User: My target is 2-amino-4-hydroxy-6-hydroxymethyldihydropteridine diphosphokinase, a folate biosynthesis enzyme from the Terrabacteria group, possibly just one domain of the protein.

Target sequence: MNTSAIALGSNLGDRSSILTAAVESLAQTPGIILEVTSSWYQTKAVGPPQPDYLNGAAILQVEMTPQALLATLLAIESKFGRIRTQRWGARSLDLDLLLYDDLILDTPELQIPHPRMCDRAFVLVPLAEIAPNLIEPISQREIKELVKQVDSSDVHLWMGN

Starting nanobody: QVKLEESGGGSVQTGGSLRLTCAASGRTSDLSLMGWFRQAPGKEREFVSGILVIGGVTGYADSVKGRFTISRDNAKNTVDLQMNSLKPEDTAIYYCAAKRRGLLNNLPERFQYWGQGTQVTVSS

Folding the sequences together gives this model.
């Protein structure tokens, strides 16, 4: 079993139902044990005008390679009709691989740690809720330290309001 | 293992203000999220406001945005809810709640610890 952290996002459709269904799909996937899921957070979308995101994070225990995990995440995304015409376009579901144990991997197809995670409050805030002591292997810093270094003013706890 | 005690409830006229305080005691080191819920007679309990222990990110129900402010005092292990511009619709029992990191955790909305509640009554 390997420990992986992932980010979840949705800004199109019934966002919380989509995220809940994604979590259920992960939990039902052979070789994945869903350990913990964060609360959802509402964040402003970056780029062209588009709806706000709901974001979260999860910790998984996995019996698969990082490449197989990525393929699984992409397969789950496709169930929700992801259509991508622009880098910043709205999406029904985003699943991002953040961490896989203490692995550092940098290939064109897969970068671990996720190259943008340490700059993103909408990743670090939910991750700090569920795994504040997790260590990011490049910086060697805990998530609770990293989250204090980003501007989180556009990230808000969402509880179905 | 965690005890939550609310205080500051009472009666006030429309447009008034109240401040609720929740004191957490016991094994509080693993708390990840604290907040307030409320329940009016004949209605389901609803989220009012929450604050993350690490990072201090807050959230509010739409019905209270701009009128209510949540804050946390790390030294005292307290969470306060400042309620301004109160309306009769805010009349309810207000419950402090806390979520523990990693415990009982297939359901992201589930809070494990609850106070006994404090009555807030807003008259016309």
């Amino acid at each position: 079993m390997n420990t992986s952290a992932i980010a979840l996002g949705s800004n199109l459709g019934d966002r919380s139902s989509i995220l809940t269904a994604a979590v259920e799909s992960l939990a039902q996937t052979p070789g994945i044990i869903l350990e913990v899921t964060s609360s959802w957070y509402q964040t402003k979308a970056v780029g062209p005008p588009q709806p706000d995101y709901l974001n979260g994070a999860a910790i998984l225990q996995v019996e698969m390679t990082p490449q197989a995990l990525l393929a699984t995440l992409l397969a789950i995304e496709s169930k929700f009709g992801r259509i991508r015409t622009q880098r910043w376009g709205a999406r029904s579901l985003d699943l991002d691989l953040l961490l896989y144990d203490d692995l550092i991997l940098d290939t064109p197809e897969l970068q671990i740690p996720h190259p943008r995670m340490c700059d993103r409050a909408f990743v670090l805030v939910p991750l700090a809720e569920i795994a504040p002591n997790l260590i990011e292997p490049i910086s060697q810093r805990e998530i609770k330290e990293l989250v204090k270094q980003v501007d989180s003013s556009d990230v808000h706890l969402w509880m179905g309001n | 293992q965690v005890k939550l005690e609310e205080s500051g409830g009472g009666s006030v006229q429309t447009g008034g203000s109240l401040r609720l305080t929740c004191a957490a005691s016991g094994r509080t080191s693993d708390l990840s999220l604290m907040g307030w819920f409320r329940q009016a007679p004949g209605k389901e309990r609803e989220f009012v406001s929450g604050i993350l222990v690490i990072g201090g990110v807050t959230g509010y129900a739409d019905s209270v945005k701009g009128r209510f402010t949540i804050s946390r005092d790390n030294a005292k292990n307290t969470v306060d809810l400042q309620m301004n511009s109160l309306k009769p619709e805010d009349t309810a029992i207000y419950y402090c709640a806390a979520k523990r990191r990693g415990l009982l955790n297939n359901l992201p909305e589930r809070f494990q610890y609850w106070g006994q509640g404090t009555q807030v009554t807003v008259s016309s």

Where is the site?

Reply: It spans the target's strand and loop at Val36–Tyr41, the region from Val125 to Pro132, and the stretch from Lys144 to the C-terminus. Numbering is sequential along each chain, without an antibody scheme. All structures and binding outcomes here are computed, and none is measured.

User: What does p.Val57Ser do in the binder's CDR2?

Reply: It is predicted to bind far more weakly. Valine sits against the target's Tyr41, Val125 and His156, whereas serine only hydrogen-bonds to the Val155 backbone. That bond apparently cannot replace the nonpolar packing.

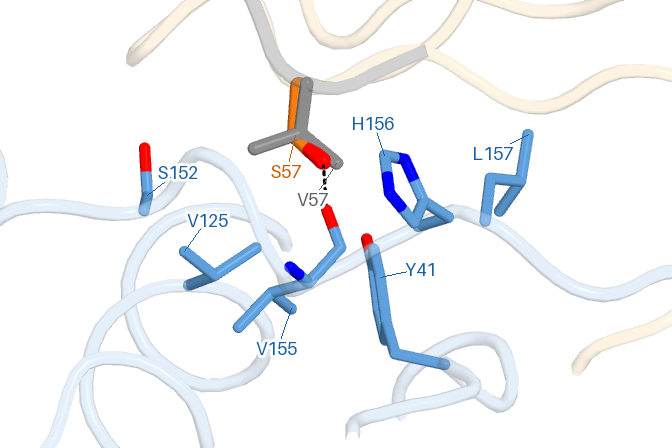
The p.Val57Ser mutation near Tyr41, Val125 and His156, with the old side chain gray, the new one orange and target residues blue. Here and below, any dashes link polar atoms that lie close in one sampled model; the text follows the consensus of the predictions, so the two can differ.

User: And p.Asn105Phe in CDR3?

Reply: The modelled interface deteriorates sharply. Asparagine rests against the target's Val36, but phenylalanine finds no lasting contact, perhaps because its ring is too bulky there.

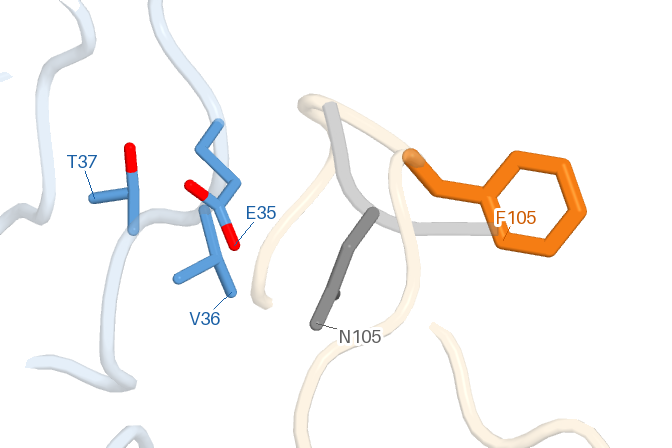
The p.Asn105Phe mutation beside target Glu35, Val36 and Thr37.

User: What about p.Ser32Asn/p.Val57Leu/p.Gly102Lys?

Reply: Predicted binding is much weaker. In the baseline, binder Ser32 meets Glu129, Val57 lies against Tyr41, Val125 and His156, and Gly102 grazes Val36. The variant cannot be placed reliably, and no mutation can be singled out.

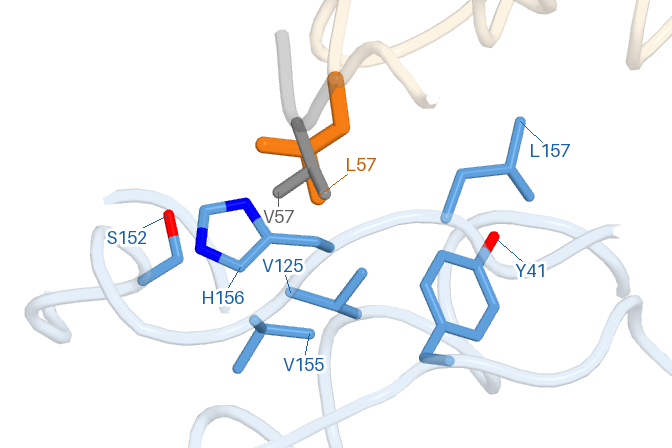
The p.Val57Leu mutation among target Tyr41, Val125 and His156.

User: How does p.Pro108Phe fare in CDR3?

Reply: It is expected to bind far more weakly. Proline lies against the target's Trp40, while phenylalanine reaches Thr20 instead. Binder Leu104 gains contact with Glu35, but framework Tyr60 loses its backbone hydrogen bond to Asn161. Proline's compact, rigid ring may suit this spot better.

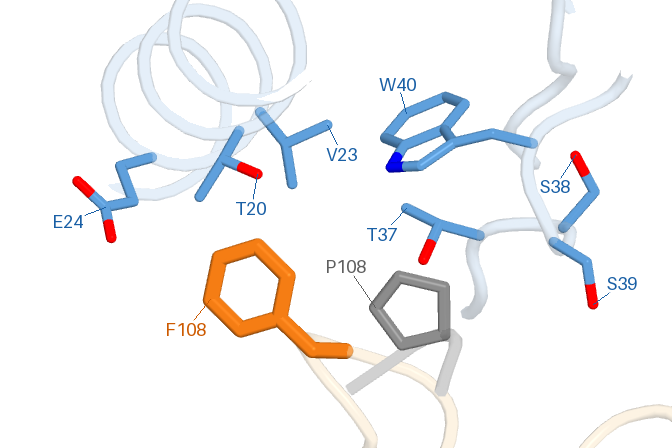
The p.Pro108Phe mutation with target Thr20 and Trp40.

User: What happens with p.Lys99His, also in CDR3?

Reply: Predicted binding is essentially unchanged, so the baseline stays. Histidine loses lysine's hydrogen bond to the target's Ser39 and its salt bridge with Glu129, and binder Phe47 leaves Leu157. Those polar links may add little overall, since water competes for exposed charges.

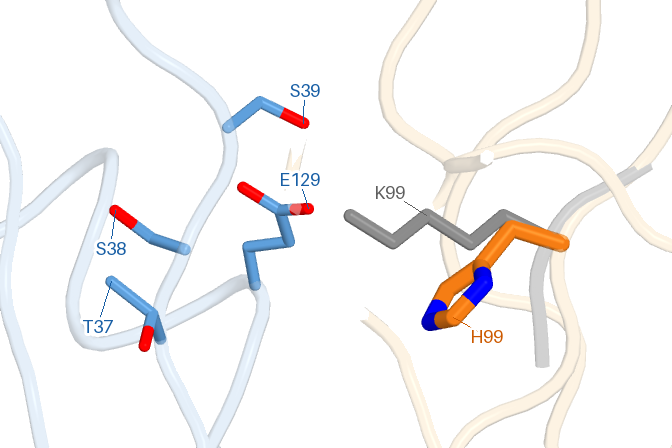
The p.Lys99His mutation near target Ser39 and Glu129.

User: And p.Ile54Tyr/p.Gly102Leu/p.Pro108Glu?

Reply: The modelled interface deteriorates greatly. Tyrosine keeps isoleucine's contacts with the target's Pro132 and Lys144, and leucine only brushes Glu35 and Val36. Glutamate loses proline's contact with Trp40, a plausible cause, though this variant does not isolate it.

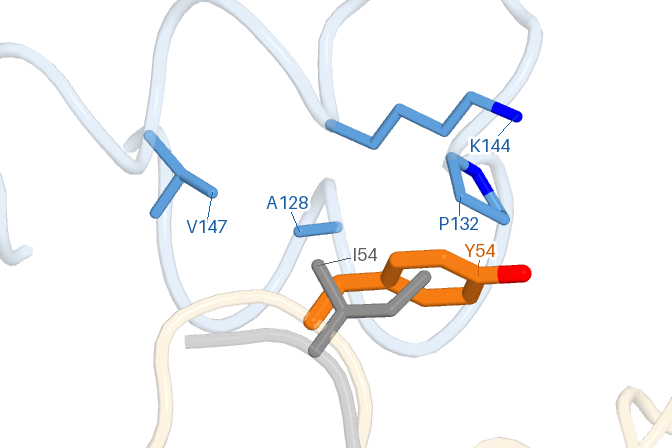
The p.Ile54Tyr mutation beside target Pro132 and Lys144.

User: What does p.Leu33Ala do in CDR1?

Reply: This variant is predicted to bind much more weakly. Leucine touches the target's Leu157, and with alanine no dependable arrangement of the complex emerges. A methyl group is probably too small to maintain that hydrophobic contact.

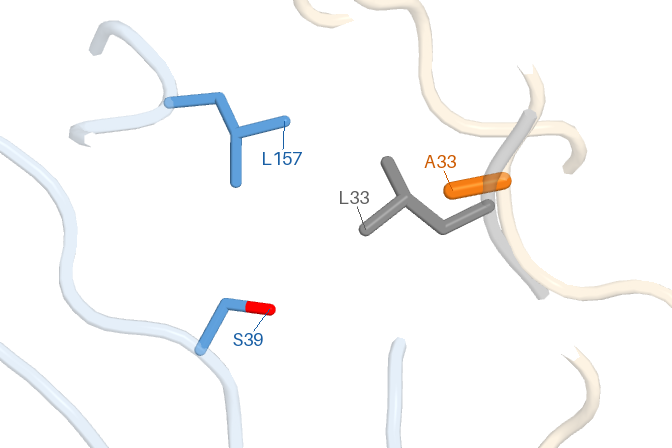
The p.Leu33Ala mutation near target Ser39 and Leu157.

User: And its neighbor, p.Ser32Pro?

Reply: The modelled interface holds about level, and the mutation is not kept. Proline meets the target's Glu129 as serine does, and binder Leu103 picks up Glu35. The serine hydroxyl seems dispensable.

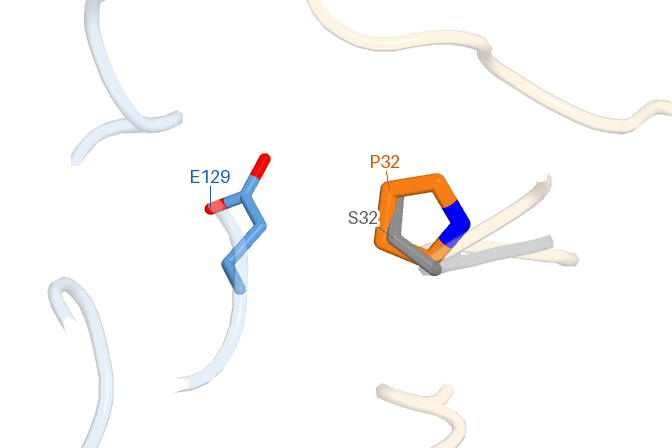
The p.Ser32Pro mutation next to target Glu129.

User: What about p.Ser32Gly/p.Leu33Gly/p.Leu52Tyr?

Reply: Expected binding falls steeply. The original residues touch the target's Glu129, Leu157, and Val125 plus Glu129, respectively, but the variant's placement is uncertain. Losing the Leu33 side chain fits the alanine result, although the other mutations may contribute.

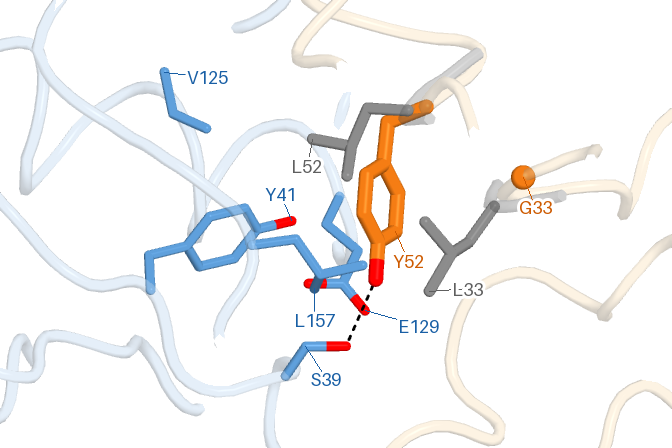
The p.Leu52Tyr and p.Leu33Gly mutations with target Val125, Glu129 and Leu157.

User: How does p.Ser32Ala/p.Gly59Asp/p.Arg101Lys fare?

Reply: It is predicted to bind far more weakly. Alanine still meets the target's Glu129, and lysine contacts Ile130 where arginine touches Pro132. Gly59 only skims Leu157, whereas aspartate hydrogen-bonds to that residue's backbone and to His156.

The binder shifts, gaining contacts with Met159, Ala128 and Val147, but its Val57 leaves Tyr41 and His156, and its Phe47 leaves Leu157. The new bonds may come at the expense of better packing.

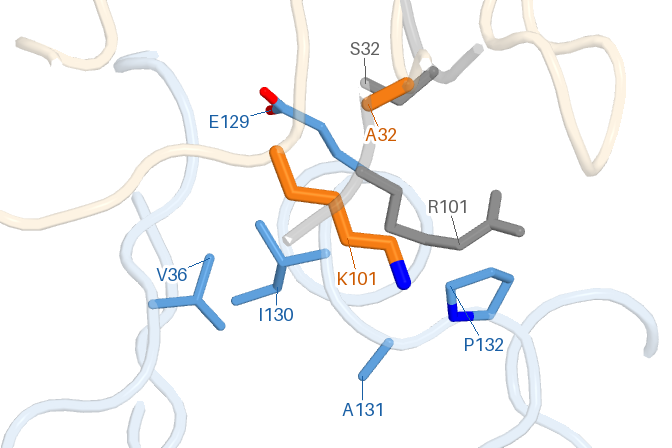
The p.Arg101Lys and p.Ser32Ala mutations near target Glu129, Ile130 and Pro132.

User: And p.Arg101Pro in CDR3?

Reply: The modelled interface improves, making this the new baseline. Contact moves from the target's Pro132 to Ile130 as the binder shifts, despite losing the Tyr60 bond to Asn161 and the Phe111 contact with Met159. Lysine also reaches Ile130 in the preceding variant, so the benefit may lie in proline's nonpolar ring or its stiffening of the loop.

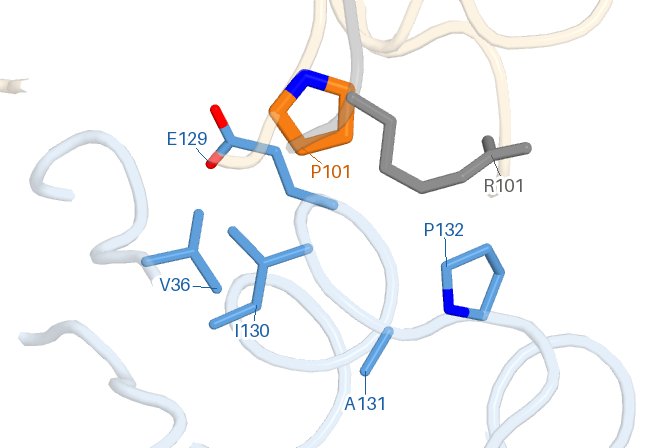
The p.Arg101Pro mutation beside target Ile130 and Pro132.

User: From there, what does p.Leu33Pro/p.Pro101Val/p.Asn106Lys do?

Reply: Predicted binding weakens drastically. In the baseline, Leu33 and Pro101 touch the target's Leu157 and Ile130, while Asn106 has no stable partner. The variant gives no trustworthy complex; disturbing either nonpolar contact could be responsible.

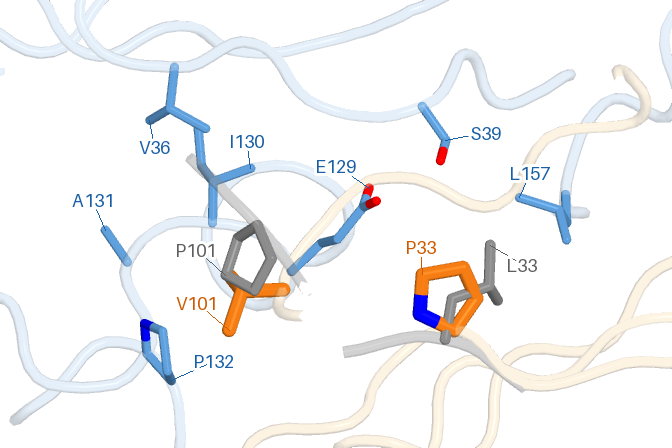
The p.Pro101Val and p.Leu33Pro mutations, overlaid on the baseline's pose, near target Ile130 and Leu157.

User: What about p.Leu33Ile?

Reply: Predicted binding stays about the same, and so does the baseline. Isoleucine keeps the target's Leu157 and adds Glu129. As the binder shifts, Leu52 trades Glu129 for Leu157, Tyr60 regains Asn161, Pro108 meets Ser38 and Phe47 leaves Leu157. A similarly sized hydrophobic side chain appears sufficient.

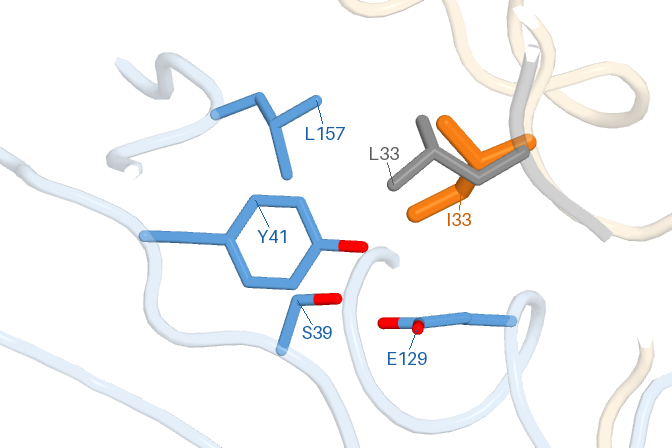
The p.Leu33Ile mutation with target Glu129 and Leu157.

User: And p.Arg110His in CDR3?

Reply: It is predicted to bind more weakly. Neither residue holds a persistent contact with the target, so the contacts do not explain the loss.

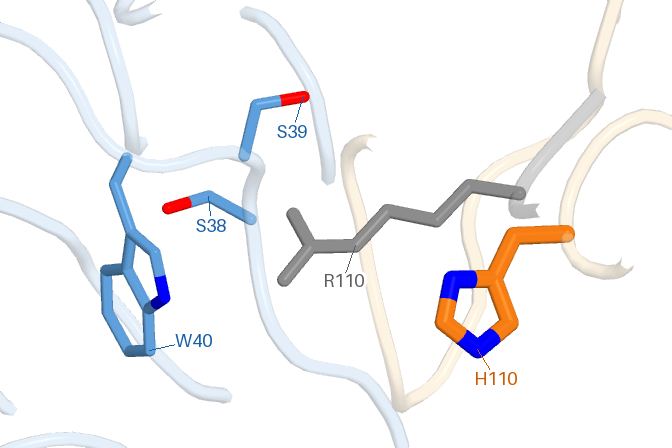
The p.Arg110His mutation with target Ser38, Ser39 and Trp40.

User: How does p.Leu33Ile/p.Gly55Ala/p.Leu104Pro fare?

Reply: It is predicted to bind more tightly and becomes the baseline. Isoleucine retains the target's Leu157. Gly55 and Leu104 have no consistent partners, whereas alanine reaches Val147 and proline nestles against Thr37, Ser39 and Trp40. Binder Ile54 also gains Ala128. Since p.Leu33Ile alone is neutral, the added packing probably helps, but alanine's and proline's shares cannot be separated.

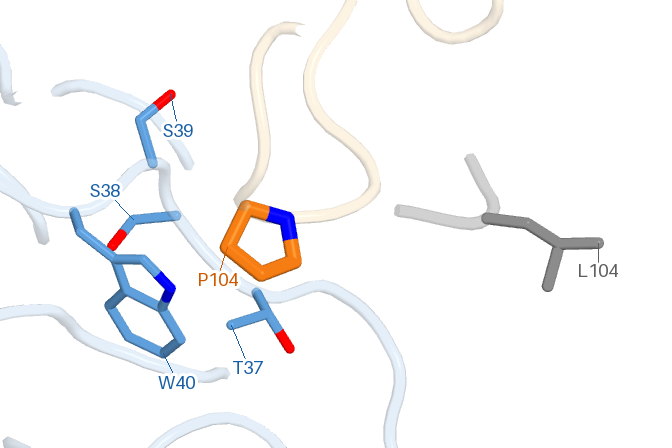
The p.Leu104Pro mutation, with the old binder overlaid on the new pose, beside target Thr37, Ser39 and Trp40.

User: And p.Ser32Tyr/p.Gly50Glu/p.Pro104Asn?

Reply: The modelled interface deteriorates markedly. Tyrosine, like serine, hardly reaches the target's Glu129. Glutamate presses against Leu157, which glycine only skims, and binder Ile33 and Phe47 lose that residue. Asparagine gives up proline's packing and merely brushes Ser38 and Ser39. Binder Pro101 and Gly102 gain Glu129, but Gly102 loses its backbone bond to Thr37. Both the charge beside Leu157 and the loss of proline could hurt.

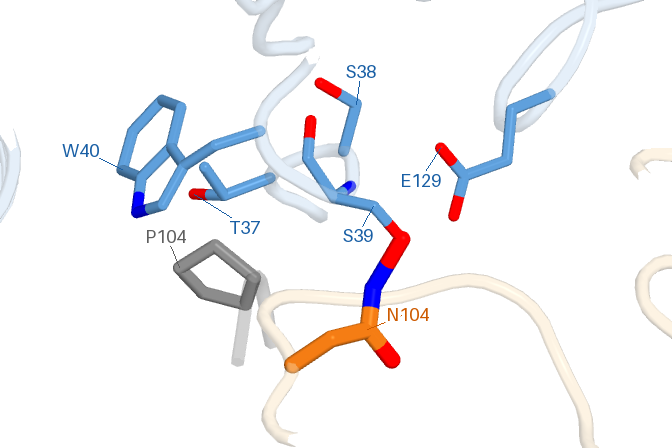
The p.Pro104Asn mutation near target Thr37, Ser38, Ser39 and Trp40.

User: Which design is best overall?

Reply: The one carrying p.Leu33Ile/p.Gly55Ala/p.Arg101Pro/p.Leu104Pro. It is predicted to bind more tightly than the start, with a confidently modelled interface.

Its sequence: QVKLEESGGGSVQTGGSLRLTCAASGRTSDLSIMGWFRQAPGKEREFVSGILVIAGVTGYADSVKGRFTISRDNAKNTVDLQMNSLKPEDTAIYYCAAKRPGLPNNLPERFQYWGQGTQVTVSS

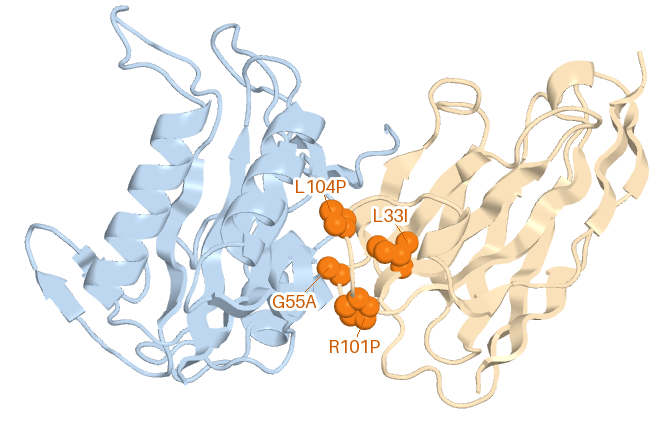
The whole final complex, with the target pale blue, the binder pale orange and side chains that differ from the start as orange spheres.

User: So what does this target want from a binder?

Reply: The predictions favor close nonpolar packing, supported by backbone hydrogen bonds. Binder position 33 needs leucine or isoleucine against the target's Leu157, alongside framework Phe47. In CDR2, Val57 and Leu52 cover Tyr41 and Val125, Ile54 meets Ala128 and Lys144, and a small alanine at 55 reaches Val147. In CDR3, the predictions favor proline at 101 against Ile130, and probably at 104 against Thr37, Ser39 and Trp40. Binder Thr58 and Gly102 pair their backbones with Leu157 and Thr37.

The starting salt bridge to Glu129 looks dispensable. Avoid alanine at 33, serine at 57, phenylalanine at 105 or 108, and histidine at 110. Acidic residues beside Leu157 also look unfavorable, although they appear only in combined variants.